The target is the DUF5069 domain-containing protein from Candidatus Manganitrophaceae, and the binder is a small designed protein of 88 residues.

Target sequence: MKEKAPDLTKAFPRSPKEKLGGYAHLARMADKARAKGAGTLGEYLYPCPLDQALLKFLGLDGDLFQKAAVELGDQDLLKWFQHNAKVHTPEQIDAWNREFLSRTPQDEESRWRFLKTRERVAPNRTDVTSWIDLLDLEEGREVPQRTVKR

Starting binder sequence: SPRAPLEDQIFMLRAFLRLLREEGEREVAERAEAELRRRMAEAGEDGEPSVEGPEELYRALRSYYERGEATAEELFERVLRILEAPRR

The predicted pose of the binder on its target:
């Protein structure tokens, strides 16, 4: 079943926490790839750095993924995925998802970029330290109170 | 190329301008203020730029500046790259 391309000038893509085929971010990446194909990507970027990380883990070319996502709905995209992506064990997928969902700024410029957005959208949420939580905050989704690590 | 939202750009420049004024970096401060005023005008805001808040971002920029590893000019160049970077 073919998915309708989202208009990302008017709506948000799915959360990077949402799984497709067991992979975090894959649902969101498909939304952005489809929107790029439809010319409705707006201010979003495909492939963004988070997309590039997932594509590398999957062993997929970003342009080939885009073509598949545009032509195929999620169900058929997963069938295409099974024949084209690297094969991973459930343990490898779980480890990837945990690492991906916990990514934090790794250098000063990334930290400044993170802080400018967090302070603008949610200045009292200093418990939010991951890129993925920040994306959810920016896009108006609930982010549970996190335990601050010492 | 895609740019950060205008509001984020204003927020970043306010924090940086505060640092530059406090350190007496007059020439870089004048350029940073010009960049800020341009974006404020684009957003429909007039008047003097406020440099109060964003406190956490300001502290991060100040901590980096105090390491002495970059001149104010080099830091300005890095700030400008962040303003031009994709948001998402």
């Amino acid at each position: 079943m073919k998915e309708k391309a989202p208009d990302l000038t008017k709506a948000f893509p799915r959360s990077p926490k949402e799984k497709l085929g067991g992979y975090a971010h894959l649902a969101r990446m498909a939304d952005k790839a489809r929107a790029k194909g439809a010319g409705t990507l707006g201010e979003y970027l495909y492939p963004c750095p988070l997309d590039q990380a997932l594509l590398k883990f999957l062993g997929l070319d970003g342009d080939l993924f885009q073509k598949a996502a545009v032509e195929l709905g999620d169900q058929d995209l997963l069938k295409w995925f099974q024949h084209n992506a690297k094969v991973h064990t459930p343990e490898q997928i779980d480890a990837w998802n945990r690492e991906f969902l916990s990514r934090t700024p790794q250098d000063e410029e990334s930290r400044w970029r993170f802080l400018k957005t967090r302070e603008r959208v949610a200045p009292n949420r200093t418990d939010v330290t991951s890129w993925i939580d920040l994306l959810d905050l920016e896009e108006g989704r609930e982010v549970p109170q996190r335990t601050v690590k010492r | 190329s895609p740019r950060a939202p205008l509001e984020d750009q204003i927020f970043m420049l306010r924090a940086f301008l505060r640092l530059l004024r406090e350190e007496g970096e007059r020439e870089v401060a004048e350029r940073a203020e010009a960049e800020l005023r341009r974006r404020m005008a684009e957003a429909g805001e007039d008047g003097e730029p406020s440099v109060e808040g964003p406190e956490e971002l300001y502290r991060a920029l100040r901590s980096y500046y105090e390491r002495g590893e970059a001149t104010a000019e080099e830091l300005f160049e890095r700030v400008l790259r962040i303003l031009e970077a994709p948001r998402r």

Every structure here, and every gain, loss or tie in binding, is a computed estimate, not a laboratory measurement.

### R78Y on helix 4

Arg78 of the binder lies against the target's Glu109 and Trp112, and its positive charge forms a salt bridge with Glu109. Consider the swap R78Y, which offers an aromatic ring instead. Does it make a better binder, a worse one, or an equivalent?

A worse binder, by prediction, so the parent sequence keeps Arg78. Tyr78 still touches Trp112 but loses Glu109. The likely reason is charge: tyrosine is neutral and cannot replace the salt bridge.

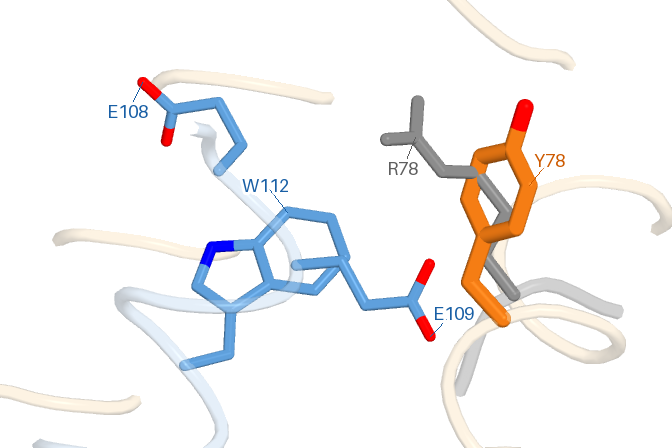
Close-up of R78Y, with the old side chain in gray, the new one in orange and the target's Glu108, Glu109 and Trp112 in blue. These views use one predicted model apiece and draw its polar contacts as dashes; the text goes by what most predictions agree on, which may be fewer bonds.

### R88L at the C-terminal end

Arg88 is the binder's last residue. It sits near the target's Tyr44, Leu45, Cys48 and Leu135 but makes little real contact with them. Is R88L, which gives up a positive charge for a greasy side chain, bad news for binding?

No, good news: predicted binding rises, and Leu88 joins the parent sequence. The new side chain rests against the target's Cys48, Leu50, Arg113 and Leu135, while the residue's backbone hydrogen-bonds to Arg28. Elsewhere, the binder's Pro5 now meets Glu43, and its Arg87 adds a salt bridge with Glu139. A nonpolar side chain probably suits this largely nonpolar patch better than a charged one.

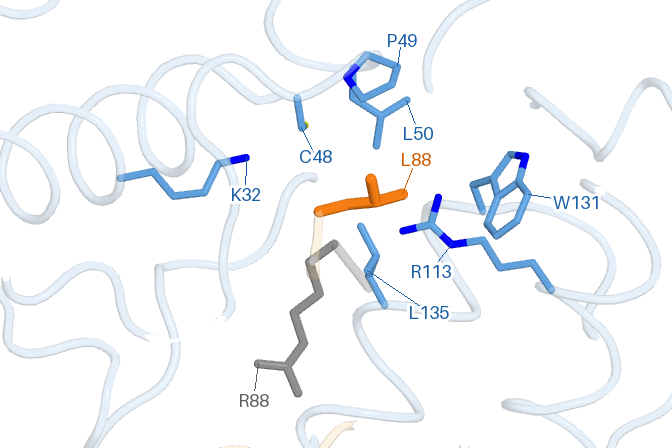
Close-up of R88L with the target's Lys32, Cys48, Pro49, Leu50, Arg113, Trp131 and Leu135.

### R87E beside the last residue

Arg87 of the binder is busy. Its backbone pairs with the backbones of the target's Glu43 and Leu45, it touches Glu43 and Tyr44, it hydrogen-bonds to Tyr44, and it forms salt bridges with Glu138 and Glu139. How should the R87E mutant, with its charge reversed, rank against the parent sequence?

Far below it, in the predicted ranking; Arg87 stays. The modelled binder settles in a different pose, where Glu87 keeps only a backbone-to-backbone hydrogen bond, now with the target's Leu50. A negative side chain among the target's acidic residues would be expected to repel where arginine attracts.

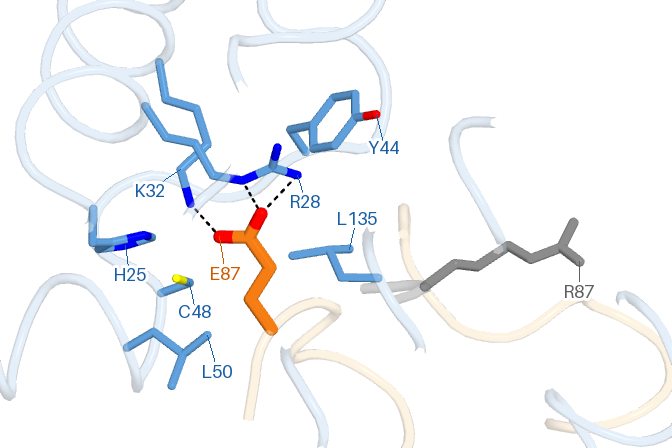
Close-up of R87E, the old binder laid onto the new pose, with the target's His25, Arg28, Lys32, Tyr44, Cys48, Leu50 and Leu135.

### L88S at the C-terminal end

Leu88, now part of the parent sequence, touches the target's Cys48, Leu50, Arg113 and Leu135, and its backbone hydrogen-bonds to Arg28. In what direction, if any, would L88S move binding?

Downward, according to the prediction, and Leu88 remains. Ser88 still touches Cys48, but the contacts with Leu50, Arg113 and Leu135 are gone, and its backbone now bonds to Lys32 instead of Arg28. Serine is small and polar, so it probably fills this nonpolar patch poorly.

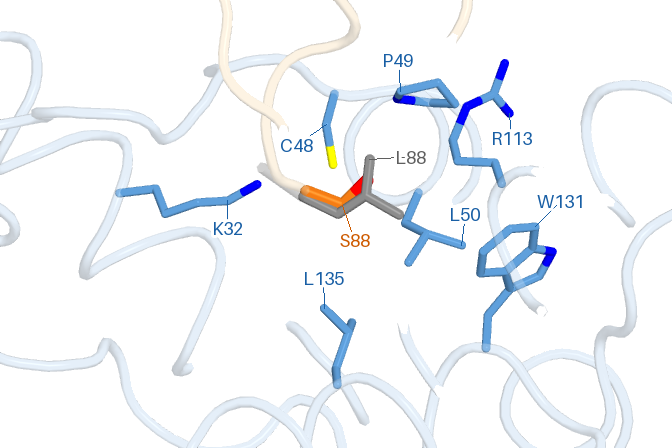
Close-up of L88S with the target's Lys32, Cys48, Pro49, Leu50, Arg113, Trp131 and Leu135.

### L75F on helix 4

Leu75 of the binder leans on the target's Trp112. In short, what is the expected effect of L75F, which trades a branched side chain for a larger aromatic one?

It is expected to have next to no effect, and the parent sequence is unchanged. Phe75 also rests on Trp112. Two contacts elsewhere disappear, Pro5 with Glu43 and Arg78 with Trp112. Perhaps one nonpolar side chain simply does the work of another here.

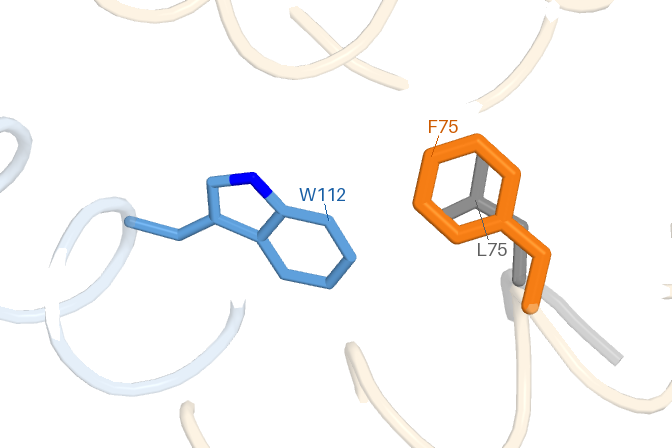
Close-up of L75F with the target's Trp112.

### P86D in the C-terminal loop

Pro86 of the binder touches the target's Leu45, and its backbone hydrogen-bonds to Arg113. Now evaluate P86D: better binder, worse binder, or equivalent?

A worse binder, the model predicts, so Pro86 stays. Asp86 keeps the contact with Leu45 but loses the backbone bond to Arg113. Placing a charged side chain against nonpolar Leu45 may add to the cost.

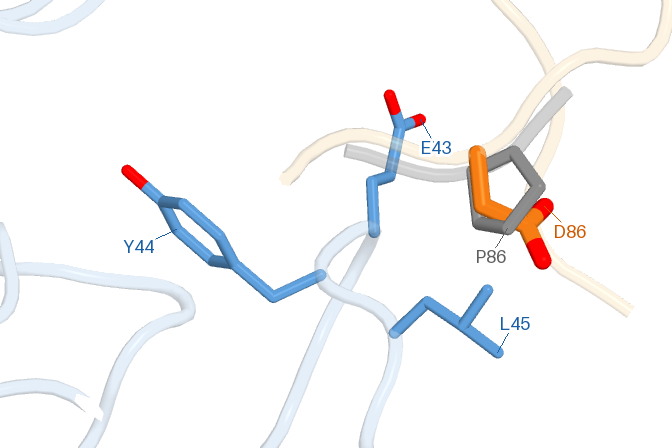
Close-up of P86D with the target's Glu43, Tyr44 and Leu45.

### Y64M on helix 3

Tyr64 of the binder touches the target's Glu108 and Trp112. Is Y64M, which removes the ring and its hydroxyl but keeps a nonpolar side chain, bad news?

Yes, predicted binding suffers, and Tyr64 is kept. Met64 touches the same two residues, so the contacts at this position do not explain the drop. Elsewhere, Leu57 loses its backbone hydrogen bond to Glu119, and Ile82 loses touch with Lys116. One plausible factor is that methionine has no aromatic ring to set against Trp112.

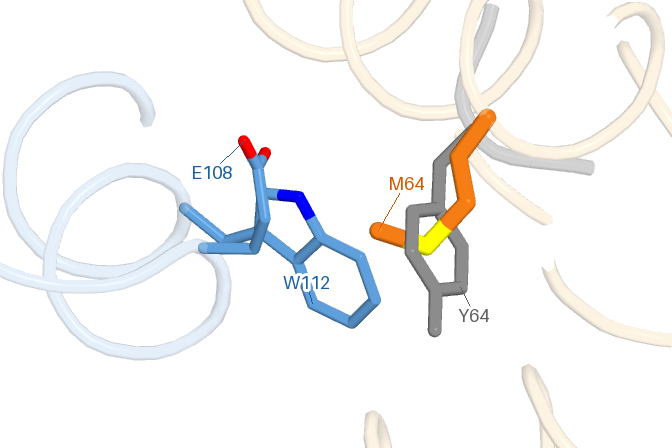
Close-up of Y64M with the target's Glu108 and Trp112.

### L57E on helix 3

Leu57 of the binder sits against the target's Trp112 and Lys116, with a backbone hydrogen bond to Glu119. How should the L57E mutant, with an acid in leucine's place, rank against the parent sequence?

Far below it, by prediction, so Leu57 remains. The model cannot place this mutant reliably on the target, which leaves no new contacts to read. Although Lys116 is positive, a charged side chain probably pays too much for losing leucine's nonpolar contact with Trp112.

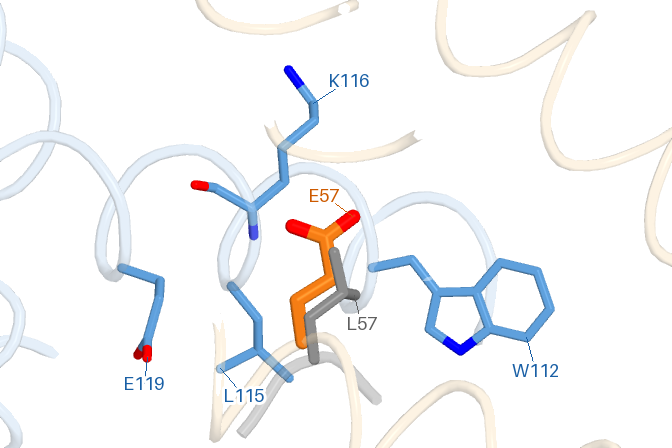
Close-up of L57E with the target's Trp112, Leu115, Lys116 and Glu119.

### R78Y with Leu88 in place

R78Y returns, this time in a parent sequence that carries Leu88. Arg78 has the same partners as before: contact with the target's Glu109 and Trp112, and a salt bridge with Glu109. In what direction does the swap move binding now?

Downward again, in the model's estimate, and Arg78 stays. Tyr78 touches Trp112 alone. The explanation offered earlier still fits: the ring does not make up for the lost charge pairing.

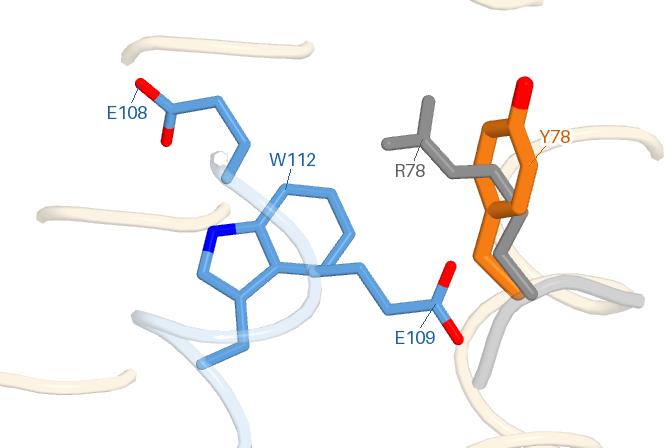
Close-up of R78Y in the Leu88 background, with the target's Glu108, Glu109 and Trp112.

### A60Q on helix 3

Ala60 of the binder comes near the target's Arg111, Trp112 and Leu115 without much contact. What, briefly, is the expected effect of A60Q, which puts a longer, polar side chain there?

Little or none is expected, and Ala60 stays in the parent sequence. Gln60 does touch Leu115, but that contact brings no predicted gain, perhaps because a polar side chain gets little from a nonpolar neighbor.

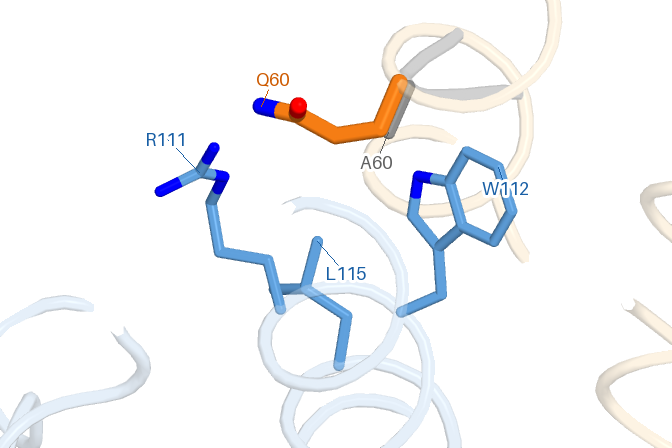
Close-up of A60Q with the target's Arg111, Trp112 and Leu115.

### R87N beside the last residue

Back to Arg87, with its backbone pairing to the target's Glu43 and Leu45, its hydrogen bond to Tyr44, and its salt bridges with Glu138 and Glu139. R87N removes the charge without reversing it. Is the result a better binder, a worse one, or an equivalent?

A far worse binder, by prediction; Arg87 is retained. Asn87 keeps the backbone pairing and still touches Glu43 and Tyr44, but the salt bridges and the Tyr44 hydrogen bond vanish. Contacts made by the binder's Pro5, Glu55 and Leu88 are lost too. Together with R87E, this suggests that the positive charge itself matters.

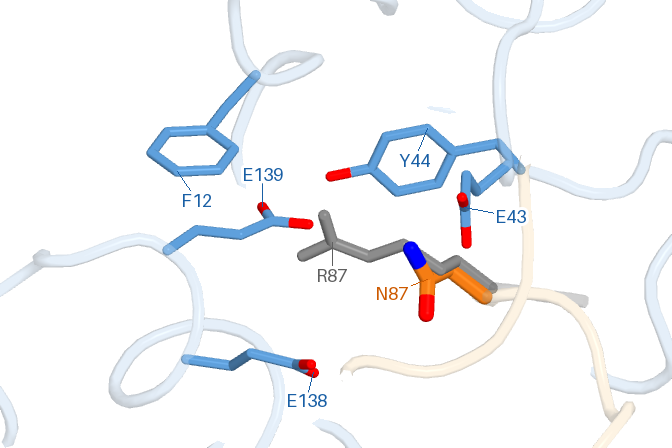
Close-up of R87N with the target's Phe12, Glu43, Tyr44, Glu138 and Glu139.

### A60Y on helix 3

Ala60, small and close to the target's Arg111, Trp112 and Leu115, now faces a much bigger replacement. Is A60Y bad news for binding?

Yes, binding is predicted to suffer, and Ala60 stays. Tyr60 actually gains contact with Arg111 and Leu115, so more contact does not mean a better design. Its bulk may fit badly in a space where glutamine is tolerated.

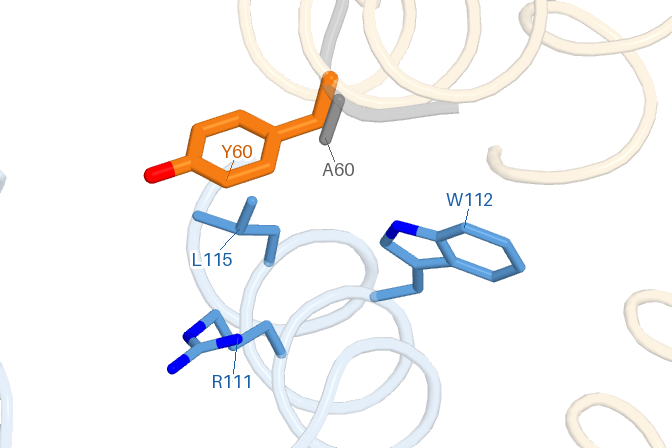
Close-up of A60Y with the target's Arg111, Trp112 and Leu115.

### P2E near the N-terminus

Pro2 of the binder touches the target's Thr9, Lys10, Ala11 and Phe12. How should P2E, which introduces a negative charge, rank against the parent sequence?

About level with it, the prediction says, and Pro2 is kept. Glu2 shifts toward the target's Gly42, Glu43, Tyr44 and Leu45 but makes no firm contact, while the binder's Arg87 gains a salt bridge with Glu43. Losing Pro2's contacts costs little, so this position probably carries little weight.

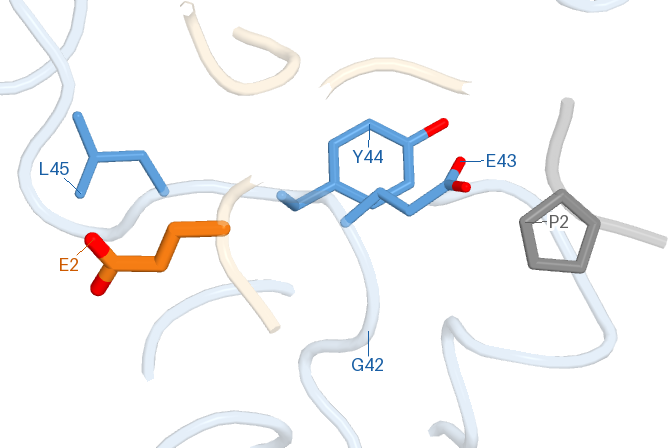
Close-up of P2E, the old binder laid onto the new pose, with the target's Gly42, Glu43, Tyr44 and Leu45.

### L75Q on helix 4

Leu75 still leans on the target's Trp112. In what direction, if any, would the polar swap L75Q move binding?

Upward, by prediction, and Gln75 enters the parent sequence beside Leu88. Gln75 also touches Trp112, and the binder's Val79 now reaches that residue as well. Against this, Asp8 loses a hydrogen bond to Thr117, and Ile82 loses contact with Lys116. The contacts alone do not settle why it improves; a polar side chain may simply suit this spot better.

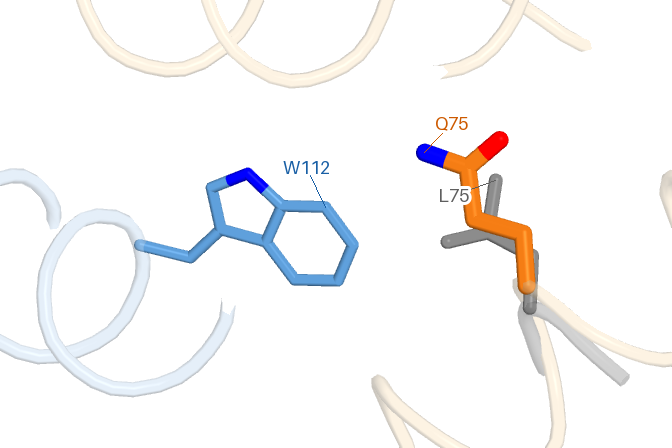
Close-up of L75Q with the target's Trp112.

### E42A on helix 2

Glu42 of the binder has no lasting contact with the target. What effect or two, is expected from E42A, which strips away its charge?

Practically none is expected, and Glu42 stays. Ala42 makes no lasting contact either, which fits a position away from the interface.

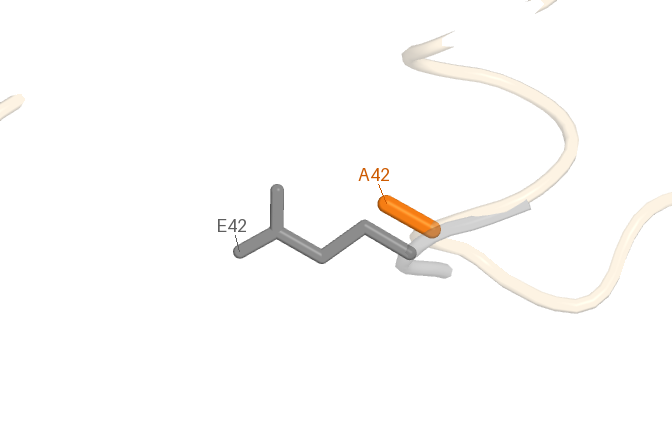
Close-up of E42A, where no target residue is close enough to be drawn.

### L88V at the C-terminal end

In the current parent sequence, Leu88 touches the target's Cys48, Leu50, Arg113, Trp131 and Leu135, and its backbone hydrogen-bonds to Arg28. L88V keeps the nonpolar character but shortens the side chain. Better binder, worse binder, or equivalent?

A worse binder, as modelled, so Leu88 stays. Val88 keeps the backbone bond and its contacts with Cys48, Leu50 and Leu135, but loses Arg113 and Trp131. Contacts elsewhere shift in both directions. The smaller side chain probably fills the patch less completely.

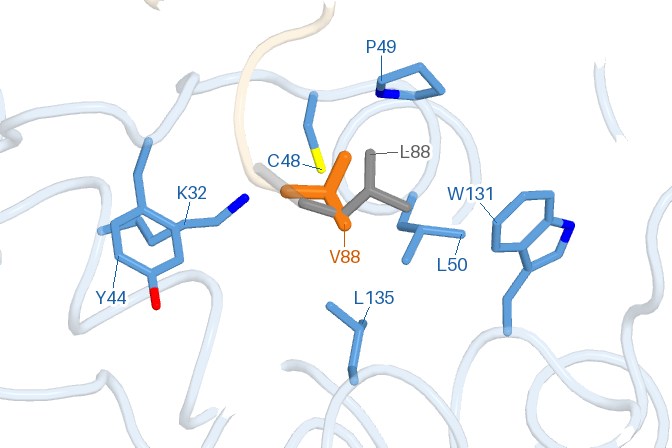
Close-up of L88V with the target's Lys32, Tyr44, Cys48, Pro49, Leu50, Trp131 and Leu135.

### The design that stands

The overall best carries two swaps, R88L and L75Q, and is predicted to bind far better than the starting design.

Final binder sequence: SPRAPLEDQIFMLRAFLRLLREEGEREVAERAEAELRRRMAEAGEDGEPSVEGPEELYRALRSYYERGEATAEEQFERVLRILEAPRL

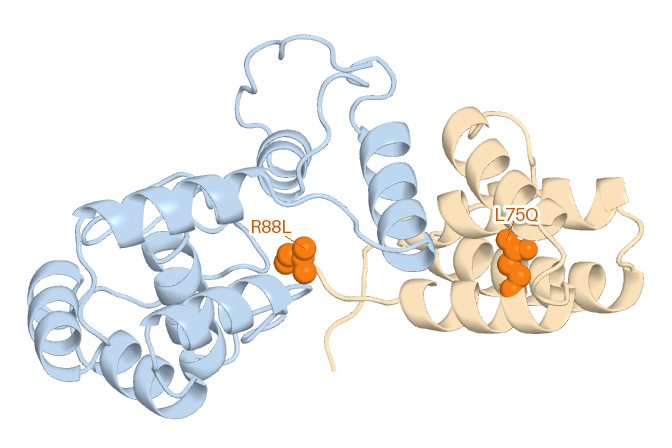
The whole final complex, target in pale blue and binder in pale orange, with the side chains that differ from the start shown as orange spheres.

### What this target wants from a binder

The predictions favor a binder that matches two kinds of surface. Where the target is acidic, they favor arginine: at position 87, facing Glu43, Glu138 and Glu139, both the reversed and the neutral replacement fare far worse, and at position 78, facing Glu109, tyrosine loses in both backgrounds.

Where the target is nonpolar, side-chain size matters as well as polarity. At position 88, leucine outdoes arginine, serine and valine over the patch that includes Cys48, Leu50 and Leu135. Around Trp112, leucine is favored over glutamate at position 57, and tyrosine over methionine at position 64. Yet contact with Trp112 need not be greasy: at position 75, glutamine improves on leucine, while phenylalanine only matches it.

Two cautions follow. Position 60 accepts alanine or glutamine but not bulky tyrosine, and proline at position 86 is favored over aspartate. Positions 2 and 42 tolerate the single swap tried at each, so they look like poor places to seek large gains.